Designing a nanobody against an IrrE N-terminal-like domain-containing protein

The surface this nanobody covered was mostly helical, with exposed hydrophobic side chains, a serine and several acidic residues. It belongs to an IrrE N-terminal-like domain-containing protein from Bacillaceae. All structures and binding outcomes here were computed, and none was measured in the lab.

Target sequence: MQILIGRPDINRYMNALIDIVESMGGRVRLSTENRVSFKPDLTVTVPPVADQENLYALAHETGHLIDYIEGNLDYDMWISNRPYRINAEMKAWVNAYHLLKEMDAPLEEWEQHVQRKLFTYFQYEEVS

Starting nanobody: EVQLVESGGGLVQAGGSLRLSCVASGISIDGQAMAWYRQPPGNERDWVATIYDRLTLYADSVKGRFTVSRDNAKNTLYLQMNSLEPEDTATYYCWDKNNNIWGQGTLVTVSS

Predicted complex (target, then binder):
């Protein structure tokens, strides 16, 4: 059981995901200093704040964990090959949606969350 | 004292079915994620399935063939294994992650 600050209903869903990660042999690191991430040592990192953004981020990184333990995520390619990474991110969002839906978690901000994350992969450089 | 006891393993022909049980004592399985793992001969333990509330997750190699379930009144976790293949041959364990306790395991041998 992890201690999270924020909305109590979101806290419950995030703690359920932590339990799920741990049941698969992973662990969740709660950090204000580290970026949201999944690492091949099976560590998922998210902020210790219970809100919808962090719930979705945790579900997304759990999606990477699932793909990784199944041998469906090649970490070197994920880091070094942009088309591969985009595909891997899409798979993680599909996994995350499944987890959230099966938990009856709130999805009203799901579209905006995915849209913002996709935008960061398709960022363009503006000439000022 | 927390204990997990697996049972239901045995020898079965390819294409057959088995139902494994994991009886827990000293903890309640209700309200937490519970998992099945398997250890093929000479290999590491691999995750097979997780159940939390009504959410079920499965390793790709067993999806559509295995079903995890629980009976909270009996404090028992189940794994229904259908369409068994020789590659499913392993010792099967249930795991209590909170106490890091494994059962002794139950051997499943699938013959061709």
């Amino acid at each position: 059981m992890q201690i999270l600050i924020g909305r109590p209903d979101i806290n419950r869903y995030m703690n359920a995901l932590i339990d799920i990660v741990e049941s698969m042999g992973g662990r969740v690191r709660l950090s204000t200093e580290n970026r949201v991430s999944f690492k091949p040592d099976l560590t998922v990192t998210v902020p210790p704040v219970a809100d919808q953004e962090n719930l979705y981020a945790l579900a997304h990184e759990t999606g990477h964990l699932i793909d990784y333990i199944e041998g469906n995520l090649d970490y070197d390619m994920w880091i070094s090959n942009r088309p591969y990474r985009i595909n891997a991110e899409m798979k993680a969002w599909v996994n995350a949606y499944h987890l959230l839906k099966e938990m009856d978690a709130p999805l009203e901000e799901w579209e905006q969350h995915v849209q913002r994350k996709l935008f960061t992969y398709f960022q363009y450089e503006e000439v000022s | 004292e927390v204990q997990l006891v697996e049972s239901g393993g045995g020898l079965v022909q390819a294409g057959g079915s088995l139902r494994l049980s994991c009886v827990a004592s000293g903890i309640s399985i209700d309200g937490q994620a519970m998992a099945w793992y398997r250890q093929p001969p000479g290999n590491e333990r691999d995750w097979v399935a997780t159940i939390y509330d009504r959410l079920t997750l499965y390793a790709d190699s067993v999806k559509g063939r295995f079903t995890v379930s629980r009976d909270n009144a009996k404090n028992t976790l189940y794994l229904q294994m259908n369409s068994l293949e020789p590659e499913d041959t392993a010792t099967y364990y249930c795991w209590d992650k909170n106490n890091n306790i494994w059962g002794q395991g139950t051997l499943v041998t699938v013959s061709s």

Numbering runs sequentially along each chain and follows no antibody scheme. Every change was made in the binder, and each variant was built on and compared with the working design, meaning the best one up to that point.

The first variant combined A33D, R54T, L57F and A59L. In CDR1, Ala33 had rested against target Asp19 and Ile20. In CDR2, Arg54 had formed a salt bridge with target Asp104, Leu57 had touched Leu99, and Ala59 had grazed Glu70. The predicted effect on binding was strongly unfavorable. No reliable bound arrangement emerged, so the cause is uncertain, although an aspartate beside target Asp19 would invite repulsion.

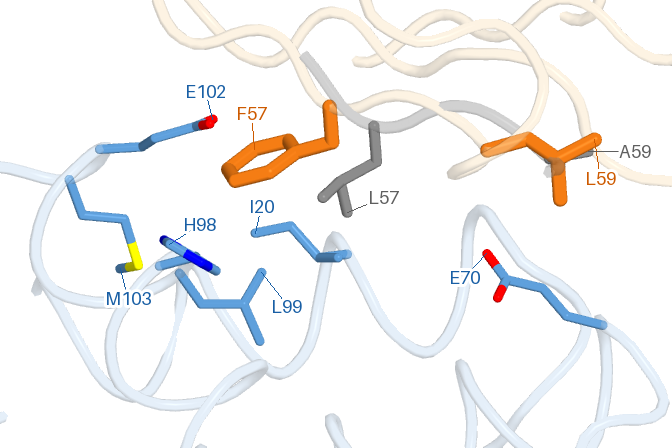
L57F and A59L with target Glu70, Leu99 and nearby residues, with old side chains in gray, new ones in orange and target residues in blue. Dashes in these pictures mark polar contacts in a single prediction; the discussion ignores those that don't recur across predictions.

D53N altered a CDR2 aspartate that had no lasting contact with the target. Carrying it, the binder was predicted to bind more weakly than the working design. Asn53 also made no consistent contact. Elsewhere, binder Leu57 traded target Leu99 for Met24, and binder Asp60 lost a hydrogen bond to Asn72. These shifts did not clearly explain the result.

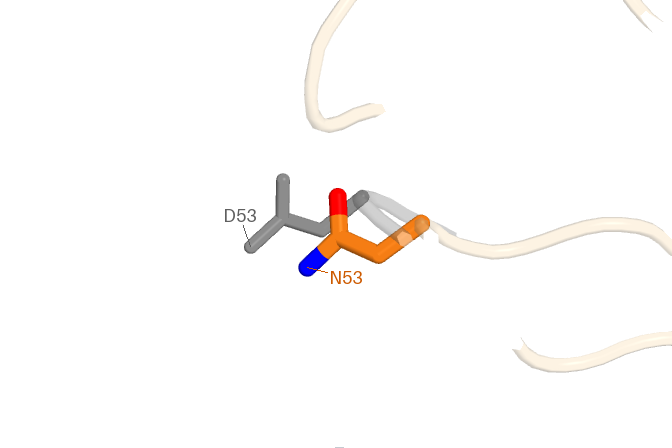
D53N, with no target residue near enough to be drawn.

Y52L, L57S and K97R came together. Binder Tyr52 had lain against target Ala16 and Ile20, Leu57 had met Leu99, and Lys97 in CDR3 had formed salt bridges with Asp19 and Glu22. With these changes in place, predicted binding was far weaker, and the binder could not be placed with confidence. Shrinking both CDR2 side chains may have removed too much hydrophobic surface.

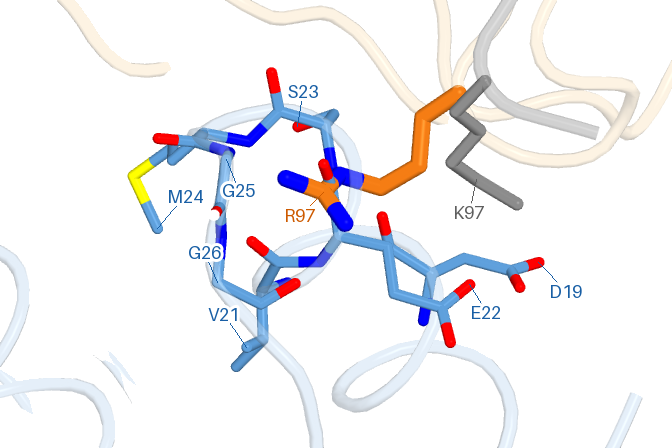
K97R with target Asp19, Glu22, Ser23 and their neighbors.

W95H replaced a CDR3 tryptophan that leaned on target Ser23. The modelled interface afterward was much less stable, with no dependable docking position. Histidine is smaller and more polar, so it may have provided poorer hydrophobic packing, either at the interface or within the binder.

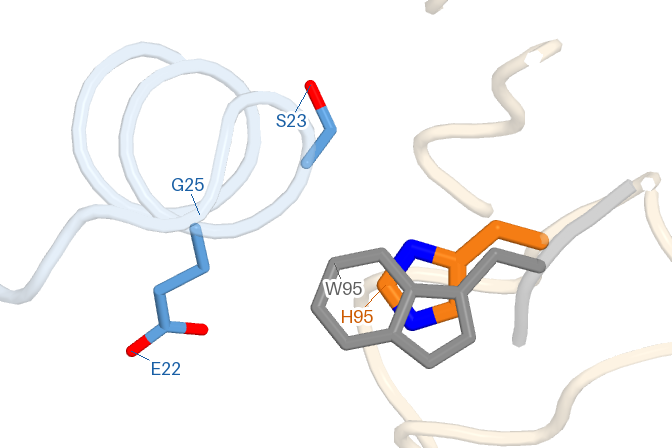
W95H beside target Glu22, Ser23 and Gly25.

Next came A33R, A35S, L57M and K97Y. Binder Ala33 had contacted target Asp19 and Ile20, Ala35 in CDR1 had touched Ser23, Leu57 had met Leu99, and Lys97 had paired with Asp19 and Glu22. The computed call on binding was heavily unfavorable, and the new contacts could not be established. Crowding at position 33 and loss of the charge at 97 were both possible causes.

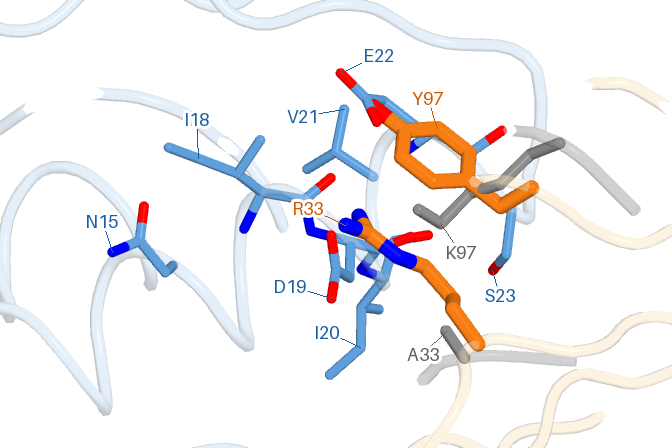
K97Y and A33R with target residues including Asp19, Ile20 and Glu22.

A35L, Y52W and K97D changed the alanine against target Ser23, the tyrosine over Ala16 and Ile20, and the lysine paired with Asp19 and Glu22. This binder was expected to interact far more weakly than the working design, and its placement was uncertain. An acid facing the target's acids was a likely liability, though either enlarged side chain could also have interfered.

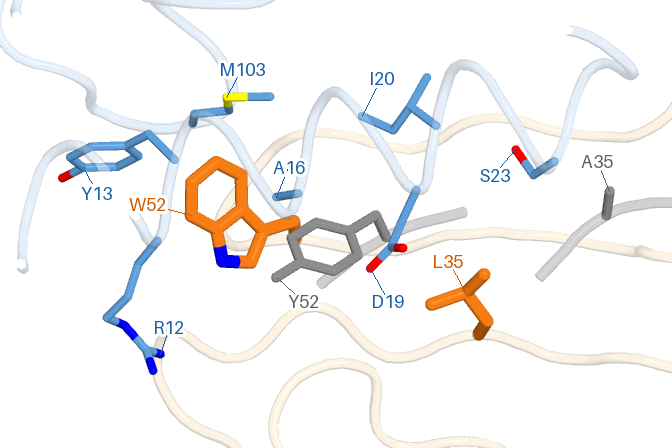
Y52W and A35L with target residues including Ala16, Ile20 and Ser23.

K97R was then tried alone, again replacing the lysine that bridged to target Asp19 and Glu22. With arginine in place, predicted binding was weaker. Arg97 kept the Glu22 salt bridge and touched Ser23, but lost Asp19. Keeping the charge was apparently not enough when, in this background, the side chain settled differently.

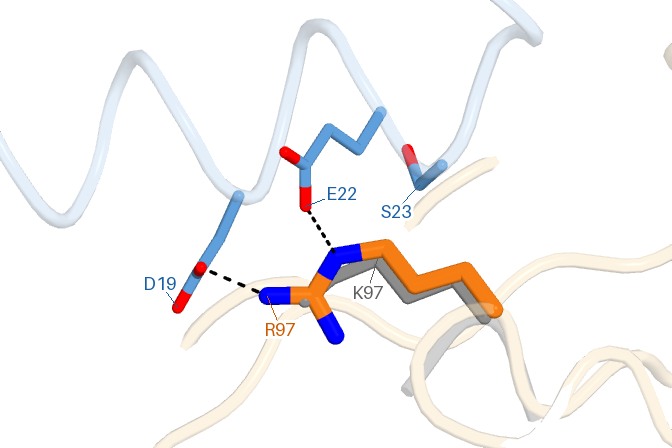
K97R facing target Asp19, Glu22 and Ser23.

Another variant carried A33I, T50I and R54Q. Binder Ala33 had sat on target Asp19 and Ile20, Thr50 in CDR2 had hydrogen-bonded to Ser23, and Arg54 had paired with Asp104. The resulting interface was predicted to be far less stable, with no trustworthy geometry. Added bulk, a missing hydroxyl and a missing charge could each have contributed.

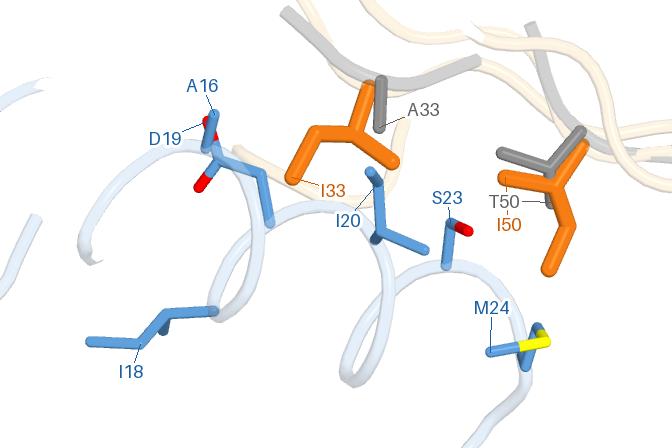
A33I and T50I with target residues including Asp19, Ile20 and Ser23.

T50I by itself replaced just the threonine bonded to target Ser23. Evaluated for binding, it drew a strongly unfavorable prediction, and no well-defined complex formed in the model. Isoleucine keeps threonine's branching but is larger and has no hydroxyl, which suggests that this spot needed the hydrogen bond, the small size, or both.

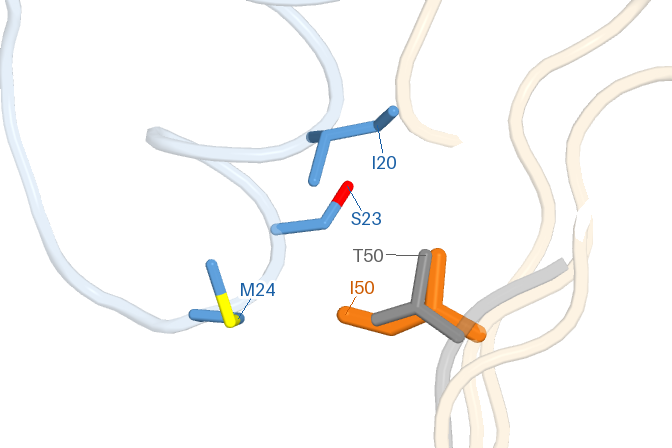
T50I near target Ile20, Ser23 and Met24.

Y52R, R54Y, T56S and A59D all fell in CDR2. Binder Tyr52 had covered target Ala16 and Ile20, and Arg54 had bridged to Asp104, while Thr56 and Ala59 had only brushed His98 and Glu70, respectively. Carrying this set, the binder had a far weaker predicted interaction. Its position was unresolved, but a charge over hydrophobic Ile20 and an acid near Glu70 both looked poorly matched.

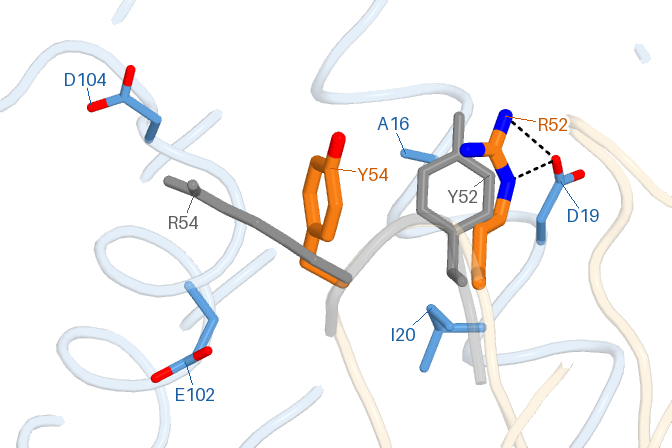
Y52R and R54Y with target Ala16, Asp19, Ile20, Glu102 and Asp104.

A33K, R54H, W95K and K97N followed. Binder Ala33 had touched target Asp19 and Ile20, Trp95 had touched Ser23, Arg54 had paired with Asp104, and Lys97 with Asp19 and Glu22. With these in place, computed binding was much weaker, and no convincing complex appeared. New lysines near an acidic surface apparently could not make up for the packing and salt bridges given up.

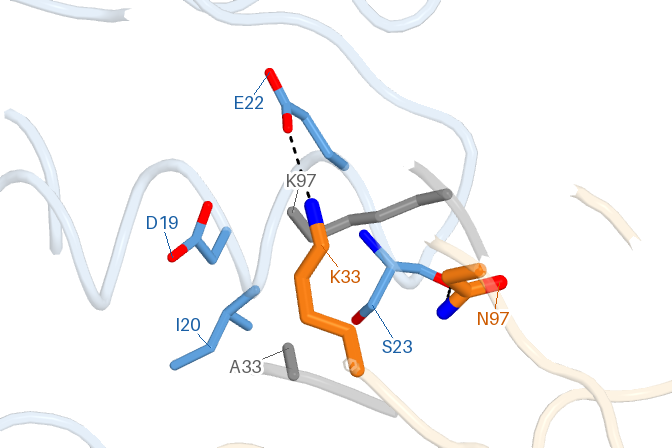
K97N and A33K with target Asp19, Ile20, Glu22 and Ser23.

A33V, D53N and K97R changed the alanine on target Asp19 and Ile20, the aspartate without a steady partner, and the lysine paired with Asp19 and Glu22. The interface was predicted to be more stable, and this variant replaced the starting sequence as the working design. Val33 kept alanine's partners, Arg97 bridged to both Asp19 and Glu22, and Asn53 lightly touched target Glu102, Met103 and Asp104. Binder Tyr52 also reached Met103, while Arg54 gained a salt bridge to Glu102 and a hydrogen bond to the Lys101 backbone. Since D53N and K97R had each fared worse alone, valine may have adjusted the fit so that they became useful. A33V was never tried alone, however, so the gain belongs to the combination.

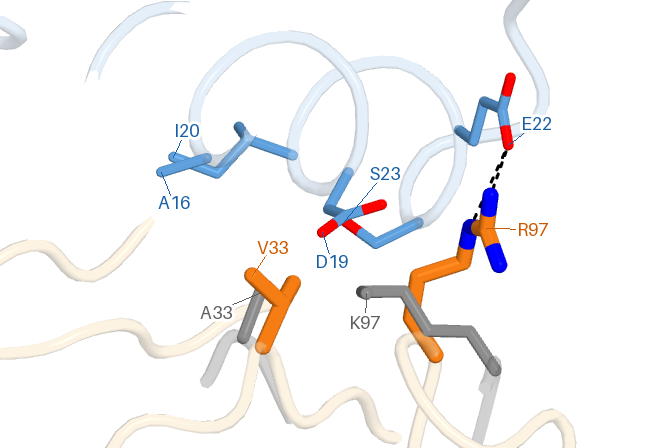
K97R and A33V with target Ala16, Asp19, Ile20, Glu22 and Ser23.

On that background came S28T and G31A in CDR1, with N98T and N100S in CDR3. Of the old residues, only Asn98 had a steady contact, a hydrogen bond to target Asp19. The computed call was favorable, and all four changes were carried forward. Thr98 kept that bond, and the other three still had no regular partner. Binder Trp47 gained packing and a hydrogen bond to the backbone at target Ser23, and Asn53 settled against Met103. An indirect effect on loop shape is plausible, but no single change can be credited.

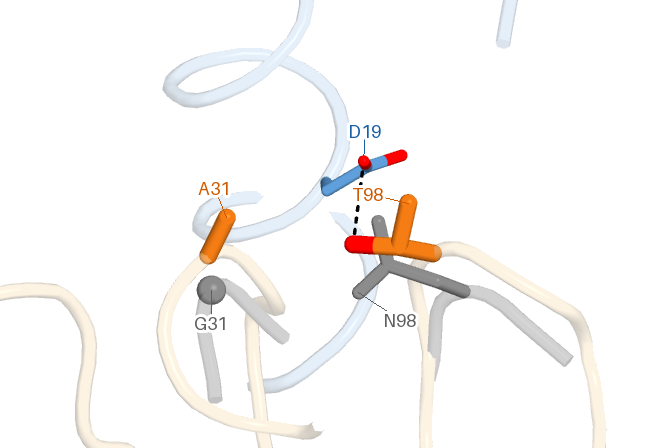
N98T and G31A with target Asp19.

Y52D replaced the tyrosine that now lay across target Ala16, Ile20 and Met103. Carrying aspartate there, the binder was predicted to interact far more weakly than the working design and had no reliable placement. A short, charged side chain probably could not cover this hydrophobic patch and would be costly to bury.

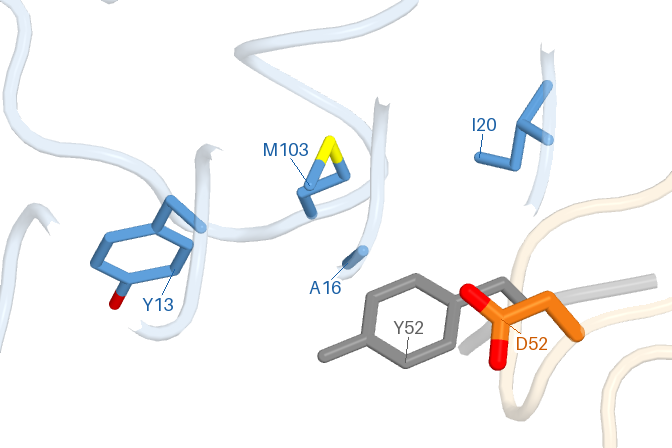
Y52D with target Tyr13, Ala16, Ile20 and Met103.

L55G removed a CDR2 side chain nestled among target Ile20, Leu99 and Glu102. With glycine in place, expected binding was far weaker, and the bound geometry became uncertain. The change likely left a cavity and may also have loosened the loop.

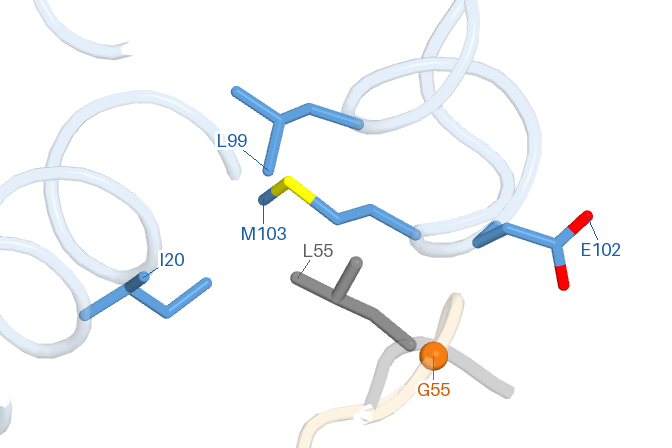
L55G among target Ile20, Leu99, Glu102 and Met103.

Y52M, L55I and T98R were tried together. Binder Tyr52 had covered target Ala16, Ile20 and Met103, Leu55 had touched Ile20, Leu99 and Glu102, and Thr98 had hydrogen-bonded to Asp19. The modelled interface was much less stable. Met52 no longer reached Ala16, Ile55 no longer reached Ile20, and Arg98 gave up the Asp19 bond and only skimmed target Met1. Binder Asn53 also lost its hold on Met103. These losses probably added up, even though positions 52 and 55 stayed hydrophobic.

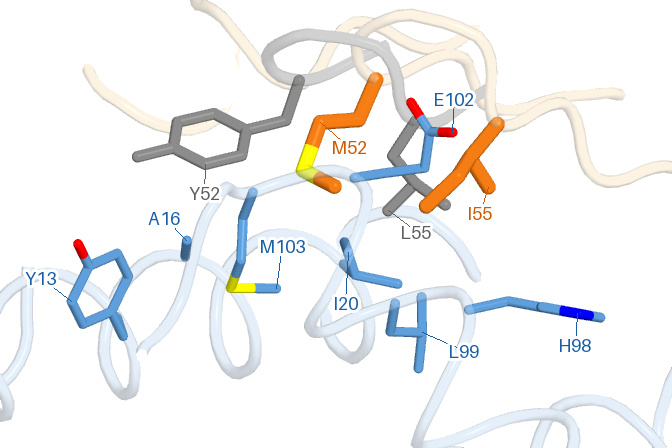
Y52M and L55I with target residues including Ala16, Ile20, Leu99 and Met103.

V33L, N53Y, R54H and L55W made up another variant. Binder Val33 had contacted target Asp19 and Ile20, and Asn53 had bonded to the Met103 backbone. Arg54 had engaged Lys101, Glu102 and Asp104, while Leu55 had met Ile20, Leu99 and Glu102. The prediction for binding was strongly unfavorable, without a credible docked structure. Bulky rings may have crowded this closely fitted CDR2 turn, and histidine would be a poor substitute in arginine's salt bridges.

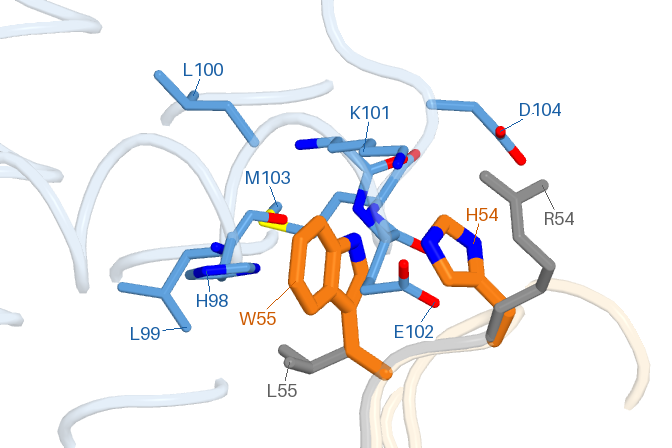
L55W and R54H along target His98 through Asp104.

L57T changed a leucine that rested on target Met24 and Leu99. The binder carrying it had a far weaker computed interaction and could not be positioned reliably. Threonine was probably too short and polar to span those hydrophobic residues.

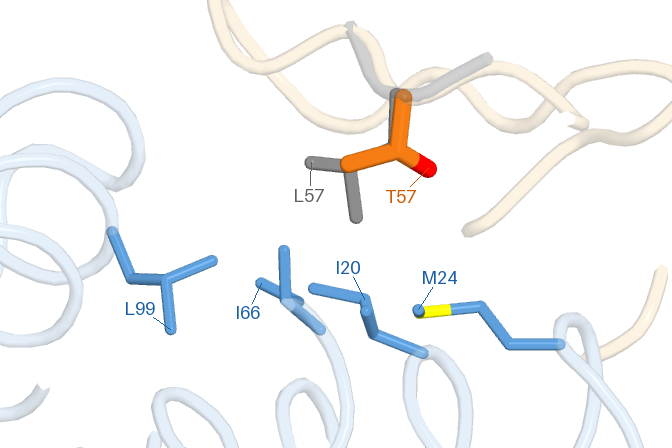
L57T with target Ile20, Met24, Ile66 and Leu99.

W95M replaced the tryptophan, which by now only grazed target Glu22 and Ser23. With methionine in place, predicted binding was stronger, and the change was kept. Met95 itself made no persistent target contact. Binder Val33 gained target Ala16 and Asp60 moved against the like-charged Glu70, while Tyr52 lost Ile20 and Trp47 lost Ile69 and its Ser23 hydrogen bond. That mixed exchange did not explain the gain. Perhaps a flexible hydrophobic residue suited the binder's own packing in a way that histidine had not.

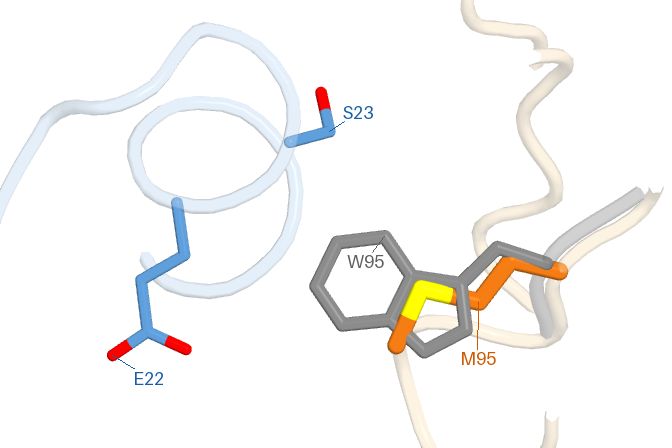
W95M near target Glu22 and Ser23.

That variant was the best design overall, carrying S28T, G31A, A33V, D53N, W95M, K97R, N98T and N100S. Its predicted binding was far better than that of the starting nanobody, and its interface was modelled with confidence.

Final sequence: EVQLVESGGGLVQAGGSLRLSCVASGITIDAQVMAWYRQPPGNERDWVATIYNRLTLYADSVKGRFTVSRDNAKNTLYLQMNSLEPEDTATYYCMDRTNSIWGQGTLVTVSS

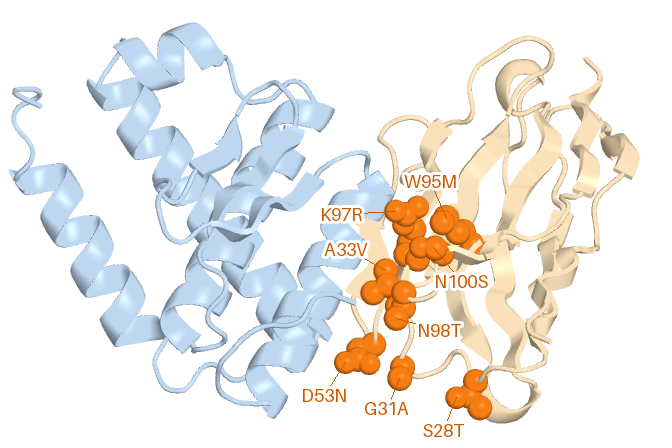
The whole final complex, with the target in pale blue, the binder in pale orange and side chains that differ from the start as orange spheres.

For this target, the predictions favored a binder whose CDR2 covers the hydrophobic patch with well-fitted side chains. In the final model, binder Tyr52 lay on target Ala16 and Met103, Leu55 on Leu99, Glu102 and Met103, and Leu57 on Met24 and Leu99. A compact hydrophobic residue at binder position 33 covered target Ala16, Asp19 and Ile20. Position 50 favored a small hydroxyl-bearing residue for target Ser23, which binder framework residues Tyr37 and Trp47 also contacted.

Around that patch, the predictions favored well-placed partners for the target's acids. Binder Arg54 paired with Glu102 and Asp104, Arg97 with Glu22, and framework Lys63 with Glu70, while Thr98 hydrogen-bonded to Asp19. Binder Asn53 added a bond to the Met103 backbone. The evidence here was less direct, since positions 54 and 98 were never changed alone, and Asn53 and Arg97 were favored only together with Val33.

The clearest things to avoid, each predicted to be very costly by itself, were isoleucine at binder position 50, aspartate at 52, glycine at 55, threonine at 57 and histidine at 95, where methionine was preferred. Charged or larger residues at 33, and loss of the positive charge at 54 or 97, appeared only in combinations that fared badly, so they remain suspects. Overall, the predictions favored keeping the main CDR2 contacts intact and making mostly modest changes around them.